# Designing a minibinder for a GatB YqeY domain

The target is a GatB YqeY domain-containing protein from Lactobacillaceae.

Target sequence: MSLLDNLNQDMKTAMKAKDKPTLSVVRMLKSAVMNEQINLGHDLTEDEEIAVLSRELKQRKDSVAEFEKGDRDDLATQTKAEIKVVEKYMPAQLSDDDVKQIVTDTVKDLGAESMADFGKVMGAVMPKLKGQADGKLVNQTVKDLLK

Starting binder: SRRRRRMRRGLRPIGRRLRALLRRFPGDRKLRLVFKLYRSVRSDYENGLLPFDDFLSYADQFDRAFTEYERQ

Modelled complex:
């Protein structure tokens, strides 16, 4: 079942439940997916779906930081609730230990020894994680291993 | 409402252009996808679920997609 199919179903559910906050977010996610489909000219692959969701999540996380900086805790709280809705559609998240293991294995496989290899390690590890790990956690884990 | 009327007026020509392109390119995969997406947008409009800002974004994307075909 595609992401777009799930979003269409959840729009109907939220509308019937009169859950306006959820309906608003799901409509925004549907719009992002459909715009990307038009741009690419095909239905999204799973990796492309994850990329759309990751962008939507990042935009909202950035907005929370700006709202908190600007003393708009009301908007920050509202946006955090939206983040919870978006996260529902993300793939199952890997534990910190799982991320560390994948990074460690990748460093070993590449023979990476120092921060000069950072870009090579990141390029190899990111496809293995496919939206299942926070980019900050991955970045820090790679840095910690390469020092 | 004013915004709802504007959406209706915008969706009509999008539908006409799309159907004209489908007659010229009957089996084109991208146009079939765009038509599927247009029907989804139309359904959201009819059900009162289409926000105005989303309509503006869709209209721009449809226009760009159609322009590429219309140049052929």
């Amino acid at each position: 079942m595609s992401l777009l199919d799930n979003l269409n179903q959840d729009m109907k559910t939220a509308m019937k439940a009169k859950d306006k906050p959820t309906l608003s977010v799901v409509r925004m996610l549907k719009s992002a997916v459909m715009n990307e489909q038009i741009n690419l000219g095909h239905d999204l692959t799973e990796d492309e779906e994850i990329a759309v969701l990751s962008r939507e999540l990042k935009q909202r996380k950035d907005s929370v930081a700006e709202f908190e900086k600007g003393d708009r805790d009301d908007l920050a709280t509202q946006t955090k609730a939206e983040i919870k809705v978006v996260e529902k559609y993300m793939p199952a998240q890997l534990s910190d230990d799982d991320v560390k293991q994948i990074v460690t294995d990748t460093v070993k496989d590449l023979g990476a020894e120092s921060m000069a290899d950072f870009g090579k390690v990141m390029g190899a590890v990111m496809p293995k994680l496919k939206g299942q790990a926070d980019g900050k956690l991955v970045n820090q884990t790679v840095k910690d291993l390469l020092k | 409402s004013r915004r709802r009327r504007r959406m209706r007026r915008g969706l009509r020509p999008i539908g006409r252009r799309l159907r004209a392109l489908l007659r010229r390119f009957p089996g084109d995969r991208k146009l079939r996808l765009v038509f599927k997406l247009y029907r989804s947008v139309r359904s959201d409009y009819e059900n009162g679920l289409l926000p105005f800002d989303d309509f503006l974004s869709y209209a721009d994307q449809f226009d760009r997609a159609f322009t590429e075909y219309e140049r052929q």

Every structure and outcome here is computed, and none has been confirmed by experiment.

## Binder position 44 and target K30

Trial 1. What happens when the binder swaps D to F at position 44 and L to Q at position 49? D44 forms a salt bridge with target K30, and L49, in a loop, rests against target M11, M15 and L23.

Result: Predicted affinity is much lower, and the variant cannot be placed reliably on the target. Losing the charge pair or making a greasy contact polar could each be responsible.

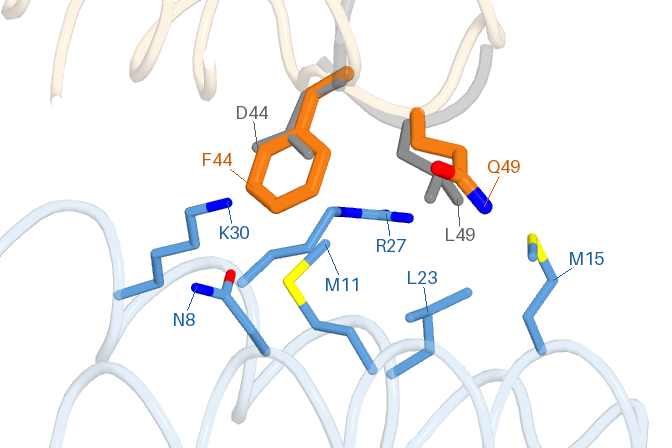
The swaps D to F at position 44 and L to Q at position 49, laid onto the earlier pose near target M11, M15, L23 and K30, with old side chains gray, new ones orange and target residues blue. Only one of the repeated predictions is pictured each time, with dashes for its possible hydrogen bonds; the text goes by what most predictions agree on, which may be fewer bonds.

Trial 2. What does D to L at position 44 do alone? Leucine is close in size to the aspartate that pairs with target K30, but uncharged.

Result: The variant is a far poorer predicted binder, with no dependable binding mode. This single swap suggests that the acidic group matters.

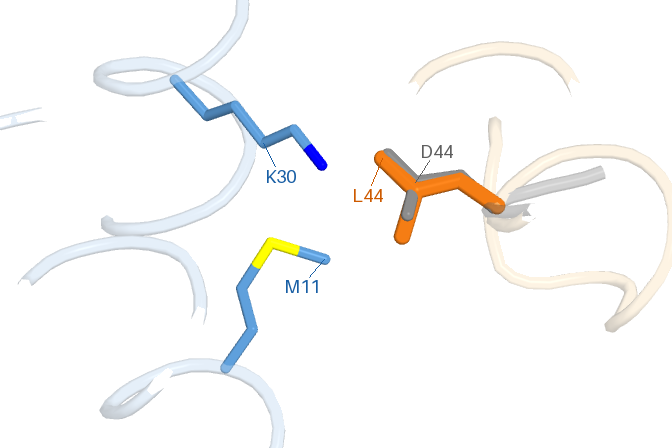
D to L at position 44, laid onto the earlier pose beside target M11 and K30.

Trial 3. How does the binder fare with D to A at position 44 and Q to E at position 61? D44 pairs with target K30, while Q61 lies against target I38.

Result: It ranks far lower, and its placement is uncertain. Alanine cannot form the salt bridge, which may be explanation enough, so the effect of E61 remains unknown.

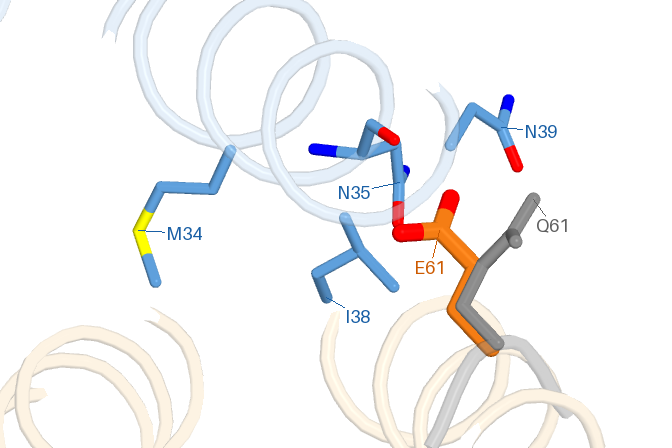
Q to E at position 61, laid onto the earlier pose near target M34, N35, I38 and N39.

Trial 4. What about D to Y at position 44, which offers target K30 a ring and a hydroxyl in place of its charged partner?

Result: The swap is predicted to destabilize the complex severely, leaving no trustworthy arrangement. Small, branched and aromatic replacements have now all fared badly, which points to the missing negative charge.

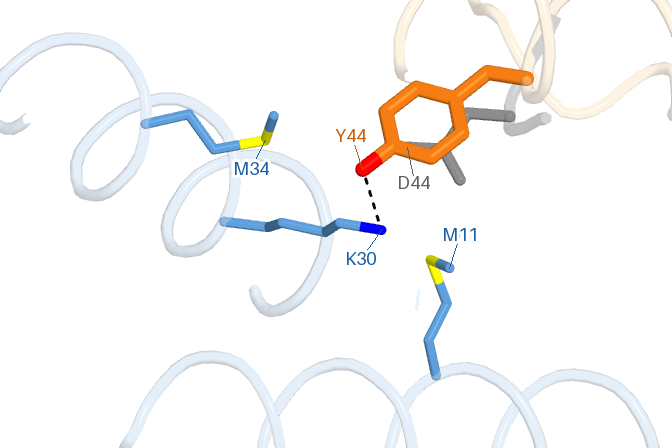
D to Y at position 44, with target M11, K30 and M34.

## Packing along the target's helices and loop

Trial 5. What follows from L to G at position 33 and F to M at position 62? Binder L33 sits against target loop residues G41 and H42, and F62 against target I38.

Result: Predicted affinity is lower, and the binding geometry is unresolved. Glycine removes a side chain and tends to loosen a helix, while methionine gives up a rigid ring. Either could contribute.

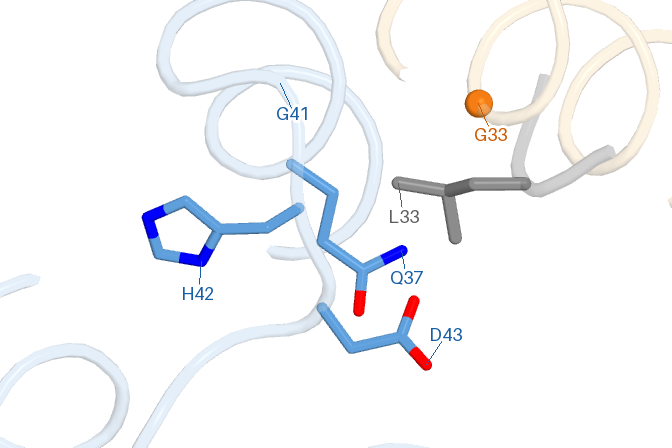
L to G at position 33, with target Q37, G41, H42 and D43.

Trial 6. How do S to V at position 40 and L to E at position 49 affect the complex? Binder S40 hydrogen bonds to target K30 and touches M34, while L49 covers target M11, M15 and L23.

Result: Together they are predicted to be very harmful, and no reliable complex emerges. Valine lacks the hydroxyl for that hydrogen bond, and glutamate would put a charge on an oily patch. The trial cannot separate these costs.

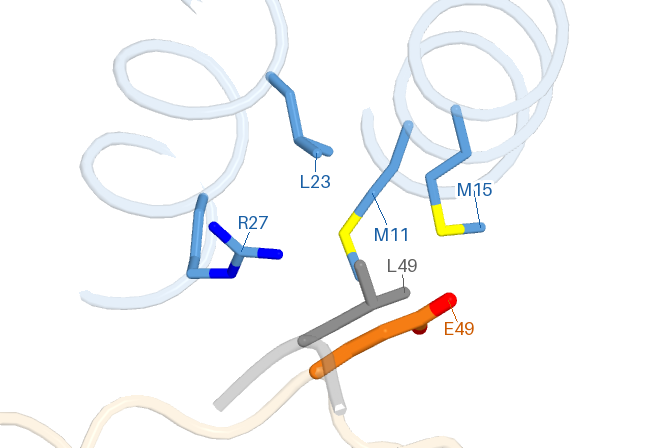
L to E at position 49, with target M11, M15, L23 and R27.

Trial 7. What comes of L to N at position 33 with Q to V at position 61? These binder residues touch target G41 and H42, and target I38, respectively.

Result: The design ranks much lower, without a convincing fit to the target. Asparagine may be too short to trade leucine's packing for useful hydrogen bonds. Both new residues also suit helices rather poorly.

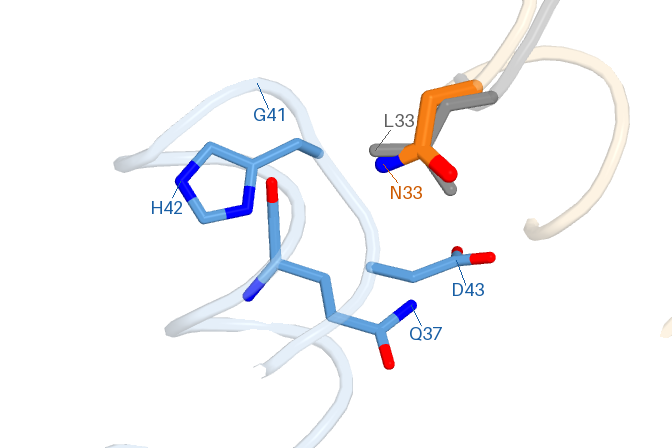
L to N at position 33, with target Q37, G41, H42 and D43.

## Around target R27 and K30

Trial 8. What if the binder takes N to Q at position 47 and D to E at position 54? N47 has no consistent contact with the target, and D54 touches target S31.

Result: This is a better predicted binder and becomes the best design so far. E54 lies along target R27 and forms a salt bridge with it, while Q47 only grazes target K12. Binder L50 now meets target R27, and binder V41 meets M34. Some contacts disappear, including the hydrogen bond from binder S57 to target N35. Glutamate's longer reach is a plausible cause of the gain, though neither swap is tested alone.

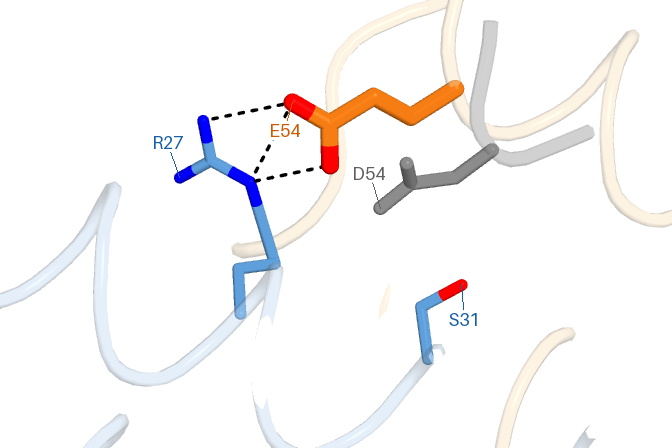
D to E at position 54, with target R27 and S31.

Trial 9. What is the effect of D to K at position 44, reversing the charge of the residue paired with target K30?

Result: Predicted affinity is far lower, and the binder's position is uncertain. A lysine facing another lysine probably turns attraction into repulsion.

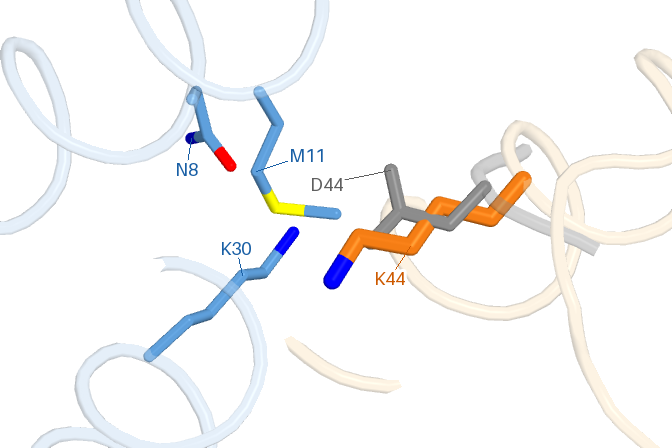
D to K at position 44, laid onto the earlier pose near target N8, M11 and K30.

## Where the target's helix meets its loop

Trial 10. How does L to Q at position 33 play out? In the best design so far, the leucine lies against target Q37, G41 and H42.

Result: The swap is predicted to stabilize the complex and is carried forward. Q33 keeps those contacts, adds target I38, and hydrogen bonds to target Q37 and D43. Nearby, binder R29 takes over from binder K30 against target G41. Glutamine seems long enough to pack like leucine while its amide reaches polar partners, which the shorter asparagine may not manage.

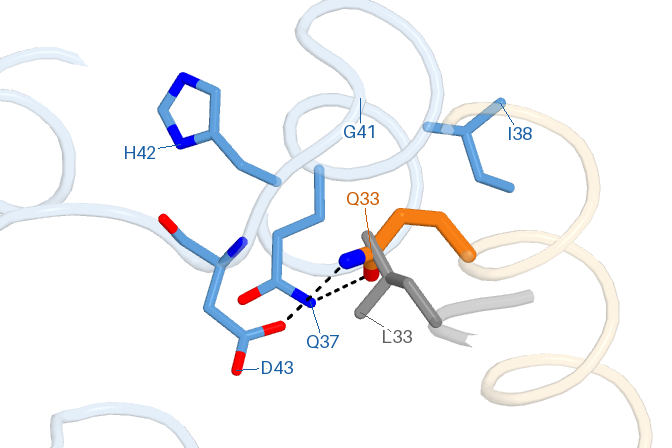
L to Q at position 33, with target Q37, I38, G41, H42 and D43.

Trial 11. What happens with Q to S at position 33 and L to Q at position 37? Binder Q33 hydrogen bonds to target Q37 and D43, and binder L37 rests on target M34 and I38.

Result: The pair ranks far lower. S33 only brushes target Q37 and I38, and binder Q61 loses a hydrogen bond to target N35. The new glutamine still touches target M34 and I38. Serine's short reach is a likely cause, although a polar group on that hydrophobic surface may add to the loss.

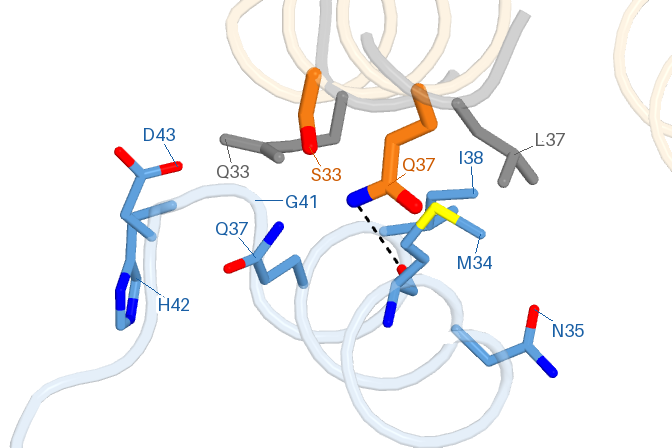
Q to S at position 33 and L to Q at position 37, with target M34, Q37, I38 and loop residues G41 to D43.

## Polar contacts across the interface

Trial 12. How does the complex respond to E to K at position 54, where the binder's glutamate forms a salt bridge with target R27?

Result: Predicted affinity is much lower, and no binding mode can be trusted. Like charges would now face each other, so R27 appears to favor an acidic neighbor.

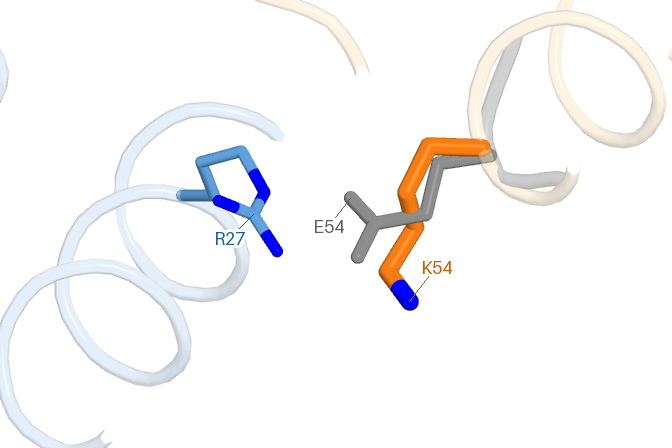
E to K at position 54, laid onto the earlier pose beside target R27.

Trial 13. What do R to K at position 29 and Y to N at position 58 bring? Binder R29 touches target G41 and hydrogen bonds to its backbone, and Y58 hydrogen bonds to target S31.

Result: The variant is a poorer predicted binder. K29 still touches G41 but loses the hydrogen bond, and N58 makes no lasting target contact. Both replacements are shorter and may fall short of their partners, but their shares of the loss are unknown.

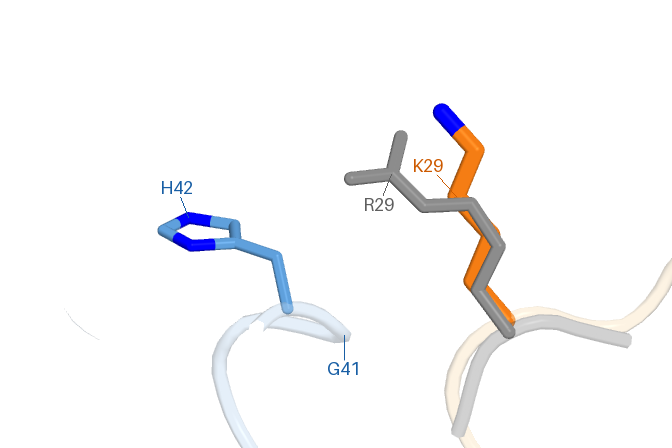
R to K at position 29, with target G41 and H42.

## Around target I38

Trial 14. What results from Q to L at position 33 and V to L at position 34? Binder Q33 hydrogen bonds to target Q37 and D43, while V34 touches target I38.

Result: The combination is predicted to be harmful. L33 packs against target Q37, G41 and H42 without glutamine's hydrogen bonds, and L34 keeps the I38 contact. Since leucine ranks below glutamine in trial 10, the return to L33 probably explains at least part of this.

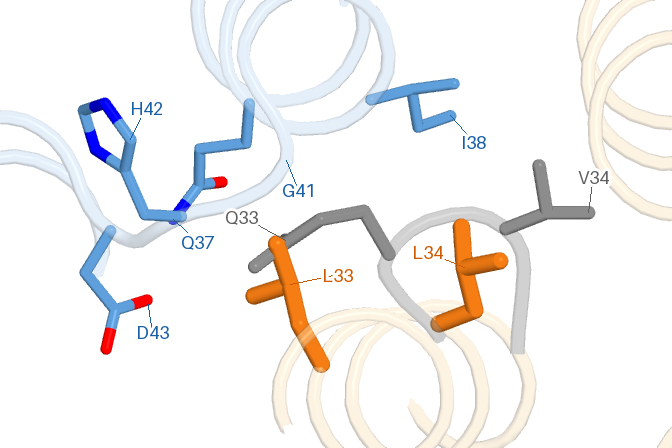
Q to L at position 33 and V to L at position 34, with target Q37, I38, G41, H42 and D43.

Trial 15. What about V to Y at position 34 with L to V at position 37? Binder V34 touches target I38, and L37 touches target M34 and I38.

Result: Predicted affinity is higher, making this the best design so far. Y34 and V37 keep the same partners, and binder Y58 replaces S40 against target M34. A larger side chain beside a smaller one may fit around I38 more snugly, but the contacts do not clearly explain the gain or assign it to either swap.

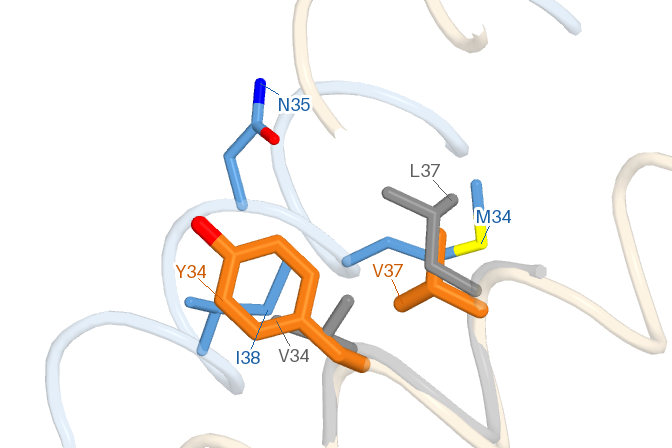
V to Y at position 34 and L to V at position 37, with target M34, N35 and I38.

Trial 16. Where does Q to H at position 33 lead? The glutamine lies across target I38, G41 and H42 and hydrogen bonds to target Q37 and D43.

Result: The design ranks much lower and cannot be positioned with confidence. Histidine can form hydrogen bonds too, but its rigid ring probably cannot reproduce glutamine's reach and angles.

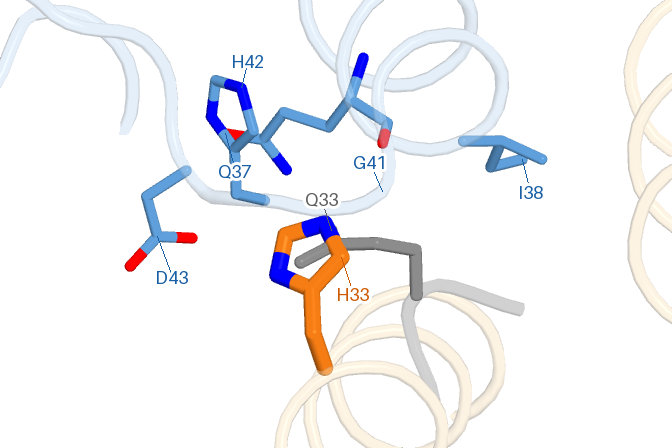
Q to H at position 33, with target Q37, I38, G41, H42 and D43.

## The binder's acidic side chains

Trial 17. What happens when the acids trade places, D to E at position 44 and E to D at position 54? Binder D44 pairs with target K30, and E54 with target R27.

Result: The exchange is predicted to destabilize the complex strongly. E44 forms salt bridges with target K30 and R27 and touches M11, while D54 hardly reaches R27. Binder L49 loses target M11, L50 loses R27, and Y58 loses its hydrogen bond to S31. The charges are unchanged, so side-chain length seems to matter at one or both positions.

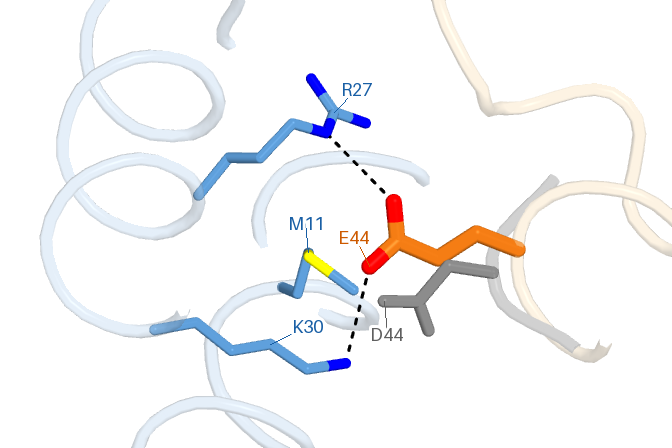
D to E at position 44, with target M11, R27 and K30.

## What this target wants from a binder

The best design overall comes from trial 15. It carries Q33, Y34, V37, Q47 and E54, ranks far higher than the start, and has a confidently predicted interface.

Final binder: SRRRRRMRRGLRPIGRRLRALLRRFPGDRKLRQYFKVYRSVRSDYEQGLLPFDEFLSYADQFDRAFTEYERQ

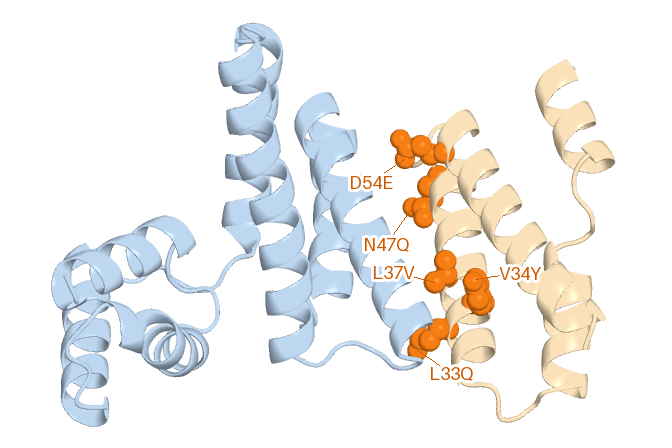
The final complex, with the target pale blue, the binder pale orange and side chains that differ from the start as orange spheres.

The predictions favor acids opposite the target's basic residues: aspartate at binder position 44 for K30, and glutamate at position 54 for R27. At position 33 they favor glutamine, which both packs against the target and hydrogen bonds to its Q37 and D43.

Other preferences are less certain because they come from paired swaps. The favored design has hydrophobic side chains on the target's oily patches: Y34 against target I38, V37 against target M34 and I38, and L49 against target M11 and M15. It also keeps hydrogen bonds from binder R29 to the backbone of target G41, S40 to target K30, Y58 to target S31, and Q61 to target N35.

The predictions argue against removing the charge at position 44, placing lysine at 44 or 54, exchanging the two acids, or putting histidine at 33. More tentatively, they disfavor short side chains at 33 and 58, and polar ones at 37 and 49.